The target is the SH2 domain of rat tyrosine-protein kinase JAK3.

Target sequence: LCHGPITLDFAIHKLKAAGSLPGSYILRRSPQDYDSFLLTACVQTPLGPDYKGCLIRQDPSGAFSLVGLSQLHRSLQELLTACWHSGLQVDGTALNLTSCC

Starting nanobody, numbered sequentially along the chain: AVQLQASGGGFVQPGGSLRLSCAASGFTFELFALGWFRQAPGKEREFVSYITLALGKTFYEDSVKGRFTISRDNSKNTVYLQMNSLRAEDTATYYCAADSNWAFVKDPYSMEYWGQGTQVTVSS

Predicted structure:
């Protein structure tokens, strides 16, 4: 479910191949920082459909968090589940994750 | 530390061209939308151009449409402004800015990060 350090362009290519449905997402390791992960989701914006990216860090205790939010999670799965159920607001954009690409 | 280093400004005759570059560090560049703004002496800072993060949708202030082109290269952490058909009224300090949300839609002055700017002077 978590890709290696593929590029943003490749991540978007995979989401487009899957239909770019709202809530579709892809998770990958950061190509720039091995302790970080990038989540890219299909979203609706005021400027029309687009993709929203979020940085996830794992701290020294092993907990995961979305950069910009204080909530800690014990696993990537727990973090993604919270995004799915809560419709998490990230930088003013609601993430309503529905399917993994 | 976050840095946005603008360069490429200079002195140019009307009708000439310049290409501005803004090299970024200290944040995950691909997650940010980028913009260019300008400020002439005695005037308020004004929006010039904006490029969104993933799809790279571009937006331009009316007076620069068809003359200026914004682009980005995520592999180089750099945003560019190609300025063609320059006019005297384009003379200003040009600033690059970065934002991880849609500040352009609400309030362009609330961009998260700003560069120091580069001077563009268009004069015969």
């Amino acid at each position: 479910l978590c890709h290696g350090p593929i590029t943003l362009d490749f991540a978007i290519h995979k989401l487009k191949a899957a239909g770019s449905l709202p809530g579709s997402y892809i998770l990958r390791r950061s190509p720039q920082d091995y302790d970080s992960f990038l989540l890219t989701a299909c979203v609706q914006t005021p400027l029309g459909p687009d993709y929203k990216g979020c940085l996830i860090r794992q701290d020294p205790s092993g907990a995961f968090s979305l950069v910009g939010l204080s909530q800690l999670h014990r696993s990537l799965q727990e973090l993604l589940t919270a995004c799915w159920h809560s419709g998490l607001q990230v930088d003013g954009t609601a993430l309503n994750l529905t399917s993994c690409c | 530390a976050v840095q946005l280093q603008a360069s490429g400004g200079g002195f140019v005759q009307p009708g000439g061209s310049l290409r501005l570059s803004c090299a970024a560090s200290g944040f995950t560049f691909e997650l940010f939308a980028l913009g260019w703004f300008r400020q002439a002496p005695g005037k308020e800072r004004e929006f010039v151009s904006y490029i969104t993060l993933a799809l790279g949708k571009t937006f331009y202030e009316d007076s620069v449409k068809g003359r200026f082109t914004i682009s980005r290269d995520n592999s180089k952490n750099t945003v560019y402004l190609q300025m063609n058909s320059l006019r005297a009224e384009d003379t200003a300090t040009y600033y690059c800015a970065a934002d991880s949300n849609w500040a352009f839609v609400k309030d362009p002055y609330s961009m998260e990060y700003w560069g120091q700017g580069t001077q563009v002077t268009v004069s015969s």

All structures and binding effects here come from computation, not measurement.

The first variant puts alanine in place of the binder's Thr28, a CDR1 residue that only grazes target Gln32, Leu38 and Leu55. The predicted effect on binding is detrimental, so the starting design remains the reference. No reliable pose emerges, and such light contacts hardly explain the loss.

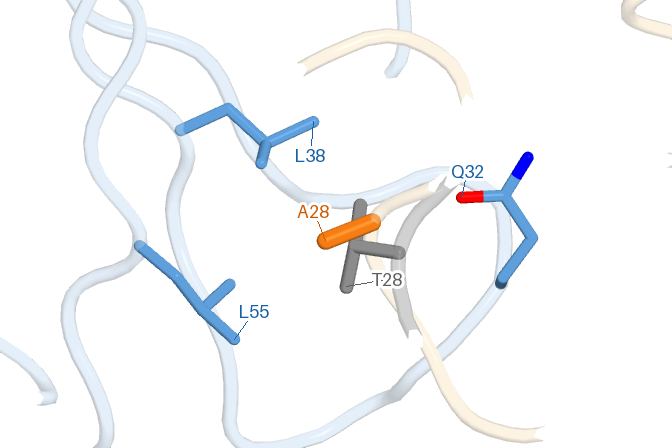
Alanine (orange) in place of Thr28 (gray), with target Gln32, Leu38 and Leu55 (blue). These views use one predicted model apiece and draw its polar contacts as dashes; the text follows the consensus of the predictions, so the two can differ.

Next come serine in place of Glu30 and tyrosine in place of Phe59. The CDR1 glutamate rests against target Leu8 and forms a salt bridge with Arg28, while the CDR2 phenylalanine touches target Leu47. Predicted affinity is reduced. The binder cannot be placed confidently, though serine's lack of charge is a plausible cause.

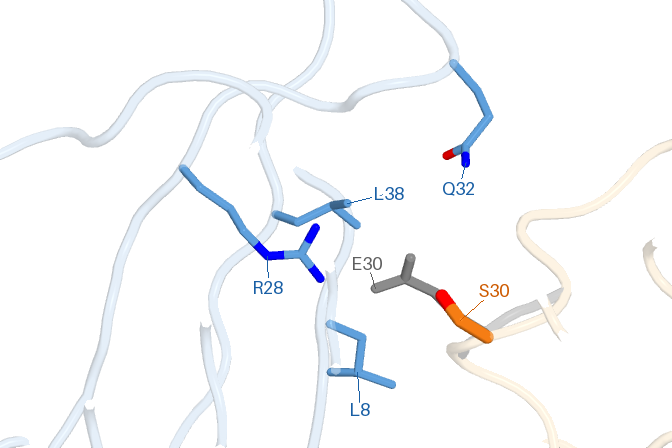
Serine in place of Glu30, overlaid on the reference pose, with target Leu8 and Arg28.

Methionine in place of Phe59 swaps the ring against target Leu47 for a flexible chain. This form is predicted to perform on a par with the reference and is not kept. Methionine still reaches Leu47, suggesting that a ring is dispensable, while binder Trp102 trades its contacts with target Leu47 and Thr93 for one with Lys52.

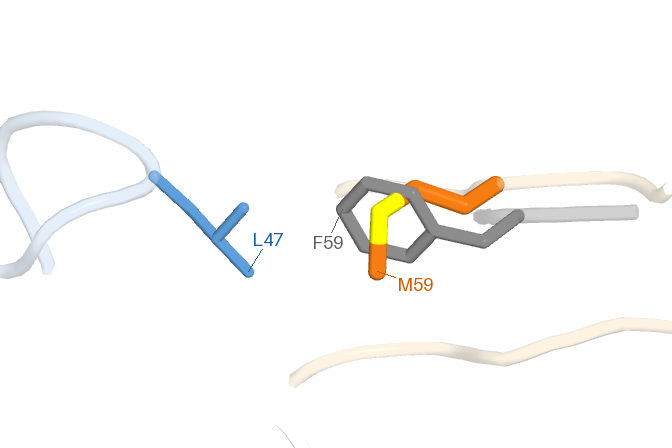
Methionine in place of Phe59, with target Leu47.

Serine in place of Glu30, the partner of target Arg28, now comes with arginine in place of Lys106, a CDR3 residue without lasting target contacts. The predicted effect is weaker binding. The pose is uncertain, and the missing salt bridge is again suspect, although the serine is not tested alone.

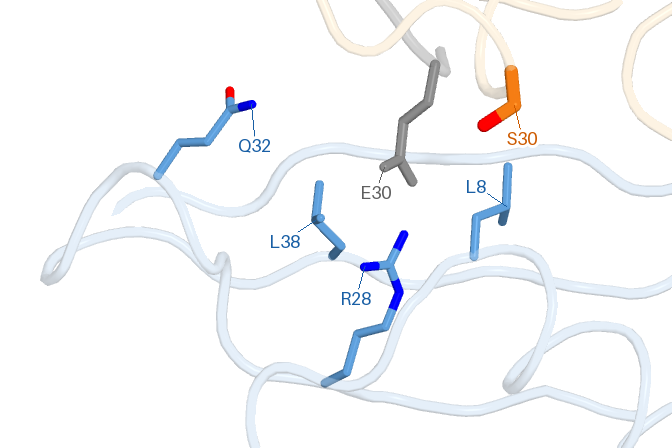
Serine in place of Glu30, with target Leu8, Arg28, Gln32 and Leu38.

Another variant pairs serine in place of Glu30 with aspartate in place of the binder's Leu55, which lies in CDR2 against target Asp50 and Tyr51 and makes a backbone hydrogen bond to Asp50. The pair is worth a look, because it is predicted to impair binding. No dependable pose results, but repulsion from Asp50 might compound the loss of the salt bridge.

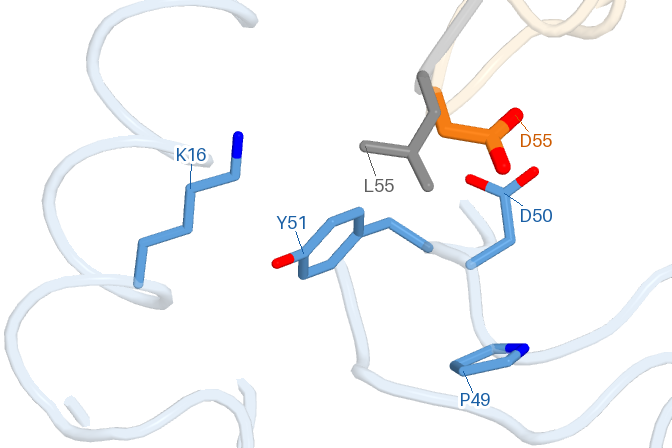
Aspartate in place of binder Leu55, overlaid on the reference pose, with target Asp50 and Tyr51.

Glycine in place of binder Leu55 removes the side chain that meets target Asp50 and Tyr51. The computed effect is neutral, and the reference stands. Glycine makes no lasting contact, binder Ala54 leaves target Tyr51, and binder Trp102 loses its hydrogen bond to target Thr93. These interactions apparently contribute little here.

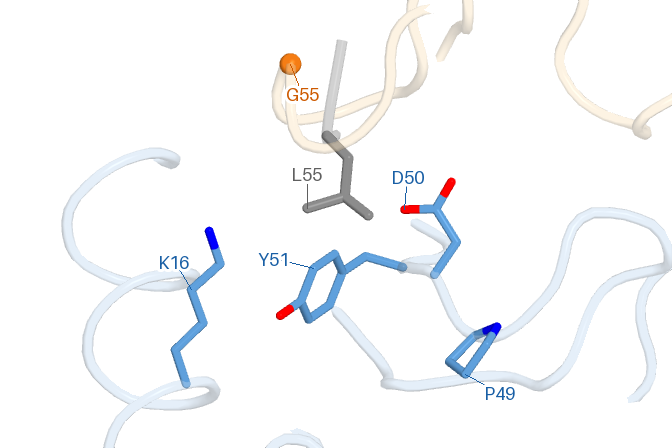
Glycine in place of binder Leu55, with target Asp50 and Tyr51.

Isoleucine in place of that same Leu55 comes with histidine in place of Trp102, the CDR3 residue that leans on target Thr45 and Leu47 and hydrogen-bonds to Thr93. Modelled affinity falls. There is no trustworthy pose; the smaller, more polar histidine may suit this patch poorly, but either change could be responsible.

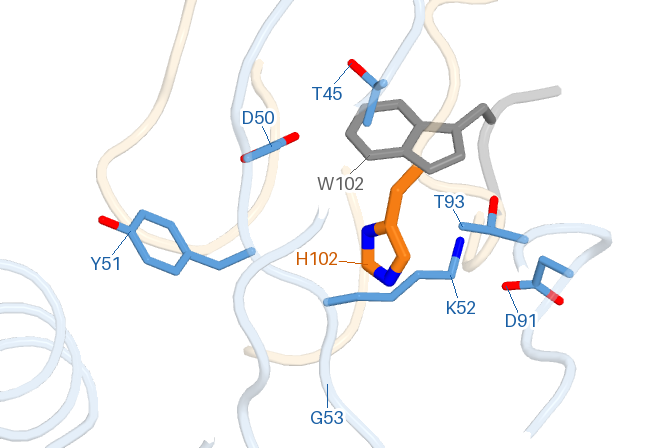
Histidine in place of Trp102, with target Thr45, Lys52 and Thr93.

Tyrosine in place of Phe59, now alone, adds a hydroxyl to the ring against target Leu47. This form is expected to match the reference and is not adopted. The Leu47 contact survives, although binder Trp102 loses target Leu47 and Thr93, and binder Leu55 loses its backbone hydrogen bond. This points to Ser30 as the likelier liability in the earlier pairing.

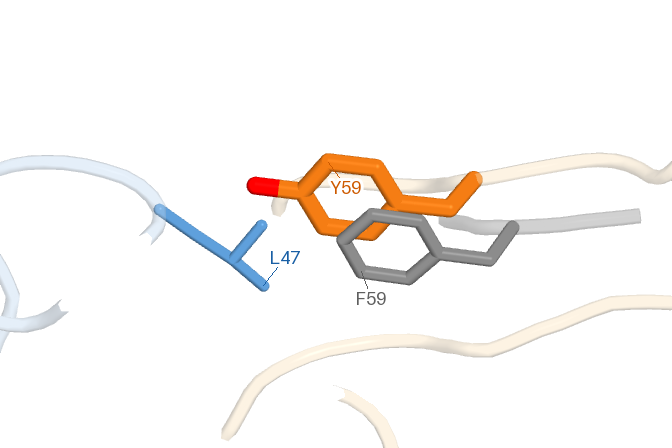
Tyrosine in place of Phe59, with target Leu47.

Next are aspartate in place of Gly56, a CDR2 residue with no regular partner, and phenylalanine in place of Trp102, which meets target Thr45, Leu47 and Thr93. The predicted effect is stronger binding, and both changes enter the new reference. Asp56 forms a salt bridge with target Lys16, and Phe102 settles against target Val43 and Lys52. Binder Leu55 leaves target Asp50 and Tyr51, while binder Thr52 picks up Asp50 and binder Leu53 picks up Tyr51 and Lys52. Charge pairing and a better-fitting ring may both help, but their shares cannot be separated.

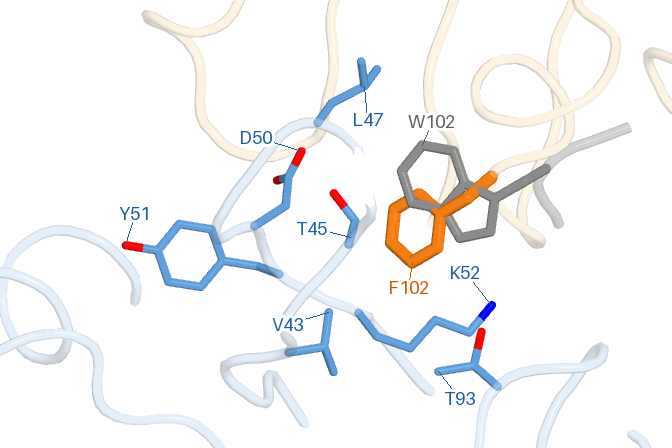
Phenylalanine in place of Trp102, with target Val43, Thr45, Lys52 and Thr93.

Threonine in place of Leu53 alters the CDR2 residue now lying against target Tyr51 and Lys52. It deserves a look because it is predicted to impair binding severely. No clear pose is found, and a short, polar side chain probably cannot reproduce leucine's packing.

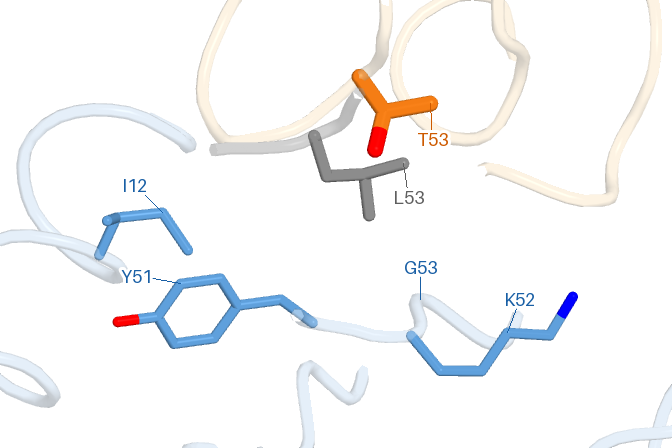
Threonine in place of Leu53, with target Ile12, Tyr51 and Lys52.

Next door, arginine goes in place of Thr52, which touches and hydrogen-bonds to target Asp50. The computed effect is strongly detrimental, and the pose is unresolved. Although arginine could complement the aspartate's charge, it may simply be too large for the space.

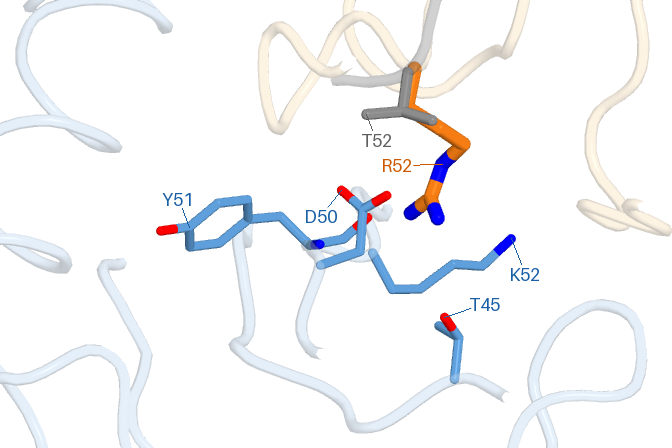
Arginine in place of Thr52, overlaid on the reference pose, with target Asp50 and Tyr51.

Aspartate in place of Leu31 changes the CDR1 side chain covering target Gly53 and Cys54. Predicted affinity drops sharply, with no convincing pose. Pressing a carboxylate against this strand would presumably sacrifice hydrophobic packing and strip the charge of its water.

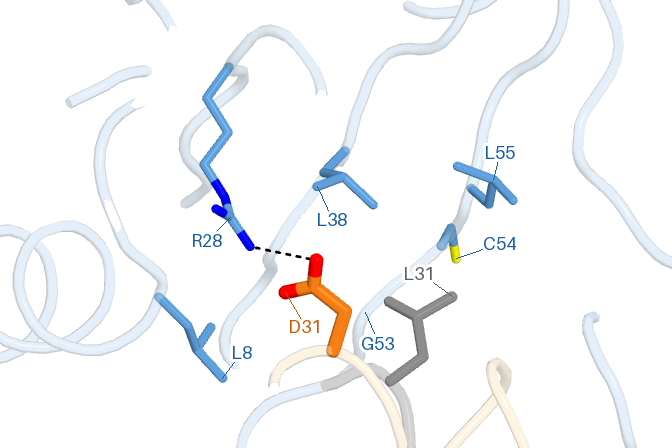
Aspartate in place of Leu31, with target Leu38, Gly53, Cys54 and Leu55.

Valine in place of Leu53 offers target Tyr51 and Lys52 a shorter hydrophobic partner. This form is predicted to perform far worse than the reference. Its placement is uncertain, but being nonpolar seems insufficient here.

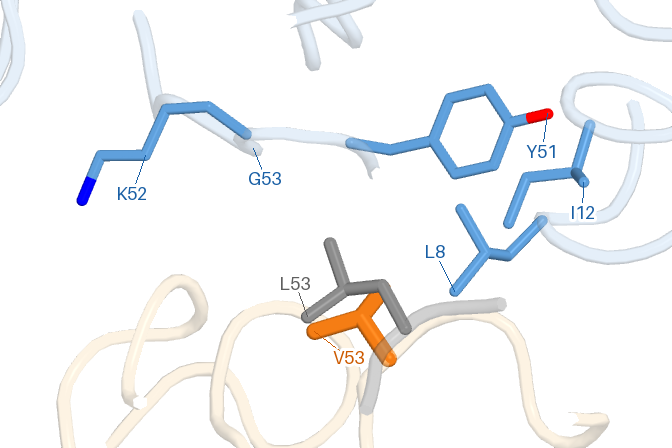
Valine in place of Leu53, with target Leu8, Tyr51 and Lys52.

Isoleucine in place of Leu53 presents those same target residues with an isomer of leucine. The expected effect is much weaker binding, again without a settled pose. Like threonine and valine, isoleucine branches close to the backbone, so shape appears to matter even at equal volume.

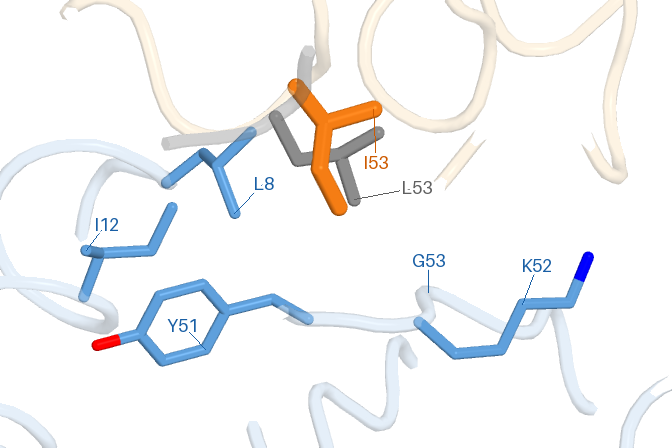
Isoleucine in place of Leu53, with target Leu8, Tyr51 and Lys52.

Phenylalanine then goes in place of both Leu53, beside target Tyr51 and Lys52, and Asn101, which touches target Asp91 from CDR3. The pair merits attention because it greatly impairs computed binding. No reliable model shows why. One ring could crowd the leucine's site, or the other could be a poor neighbour for the aspartate.

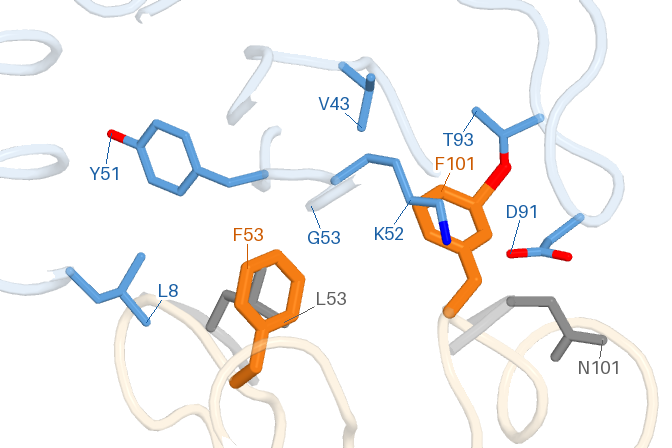
Phenylalanines in place of Leu53 and Asn101, with target Tyr51, Lys52 and Asp91.

Within CDR2, phenylalanine in place of Leu55, now against target Asp9, comes with tyrosine in place of Lys57, which hydrogen-bonds to the target backbone at Leu47 and Pro49. The predicted effect is detrimental. Phe55 keeps the Asp9 contact, and Tyr57 keeps the Pro49 bond while lying against target Pro49 and Asp50. Binder Leu53, however, loses target Tyr51 and Lys52, so the added bulk may unseat the loop.

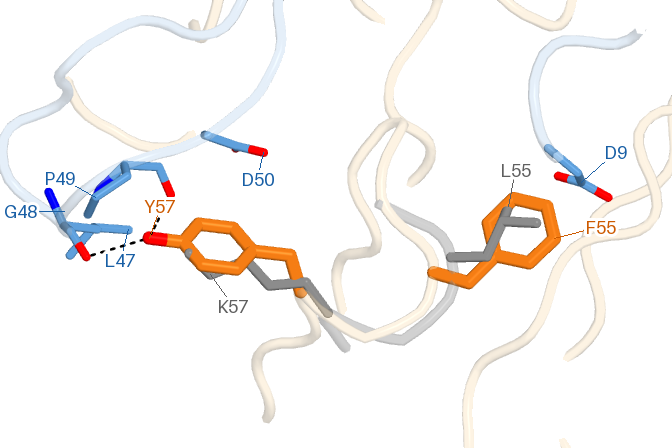
Tyrosine in place of Lys57 and phenylalanine in place of binder Leu55, with target Asp9, Pro49 and Asp50.

Glutamine in place of Lys57 offers the target backbone at Leu47 and Pro49 a neutral amide. Predicted affinity is greatly improved, and this variant becomes the reference. Gln57 retains only the Pro49 bond. Binder Leu53 gains target Leu8 and gives up Lys52, binder Ala54 reaches target Ile12, and binder Thr52 lets go of target Asp50. The shorter, uncharged side chain may allow CDR2 to settle toward the target helix, although the contacts do not fully explain so large a gain.

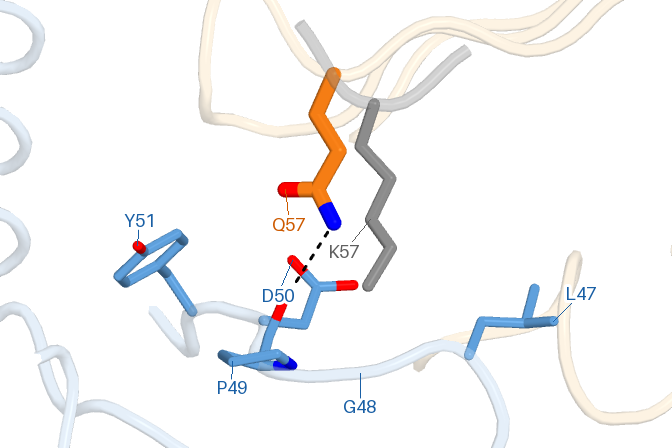
Glutamine in place of Lys57, with target Leu47, Pro49 and Asp50.

Leucine in place of Glu30, still beside target Leu8 and Arg28, is combined with asparagine in place of Phe102, now nestled among target Val43, Asp50, Tyr51, Lys52 and Thr93. This form is expected to perform far worse than the reference. It has no credible pose, and losing the salt bridge, the broad aromatic contact or both could account for the result.

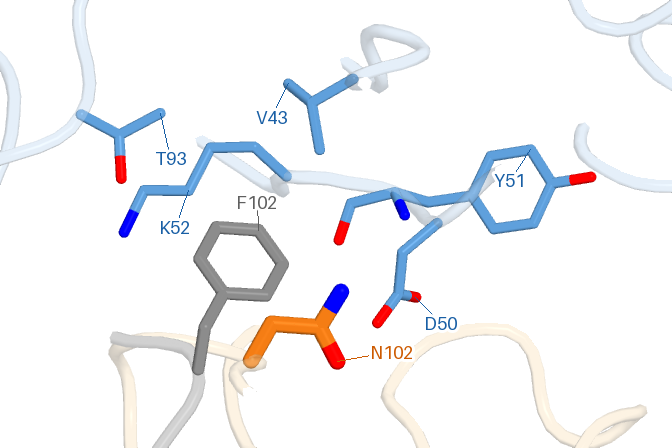
Asparagine in place of Phe102, overlaid on the reference pose, with target Val43, Tyr51 and Lys52.

Methionine in place of Val105 lengthens a CDR3 side chain resting on the target loop at Thr45, Pro46 and Leu47. The modelled effect is weaker binding. Methionine holds Thr45 and Leu47 but loses Pro46, suggesting that compact valine fits this loop more closely.

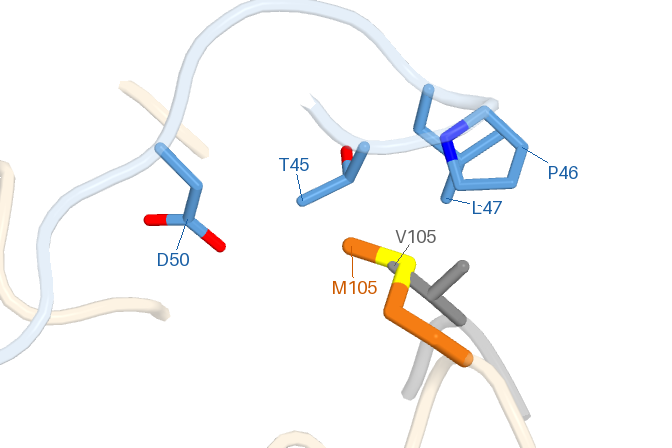
Methionine in place of Val105, with target Thr45, Pro46 and Leu47.

The best design of the series carries Asp56, Gln57 and Phe102. It is predicted to bind far better than the start, with moderate confidence in the modelled interface.

Final sequence: AVQLQASGGGFVQPGGSLRLSCAASGFTFELFALGWFRQAPGKEREFVSYITLALDQTFYEDSVKGRFTISRDNSKNTVYLQMNSLRAEDTATYYCAADSNFAFVKDPYSMEYWGQGTQVTVSS

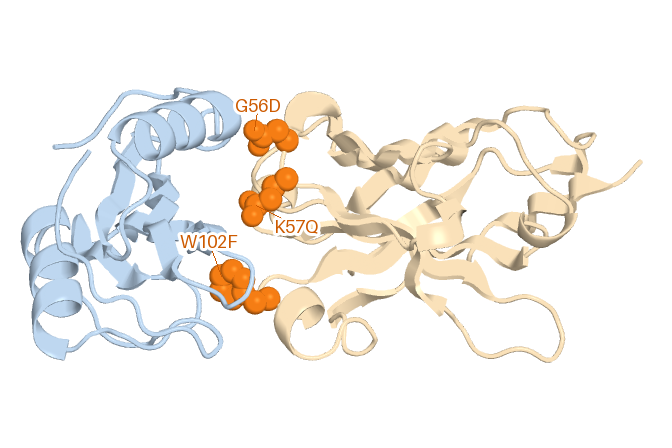
The final complex, with the target pale blue, the binder pale orange and side chains that differ from the start as orange spheres.

The predictions favor a binder that covers the target strand around Tyr51 with well-fitted hydrophobic side chains and meets nearby positive charges with acidic ones. On the binder, that means Leu31, Leu53 and Phe102 for packing, with Glu30 facing target Arg28 and Asp56 facing target Lys16, although the evidence for positions 30, 56 and 102 comes only from paired changes. They also favor neutral glutamine at binder position 57 to hydrogen-bond to the target backbone, and compact valine at 105 against the target's Leu47 loop.

In the starting design, binder position 59 tolerates methionine or tyrosine, and position 55 tolerates glycine. The predictions argue most strongly against a beta-branched residue at binder position 53, aspartate at 31 and arginine at 52. They also disfavor alanine at 28, and every combination tried that removes the charge at 30 or puts histidine or asparagine at 102.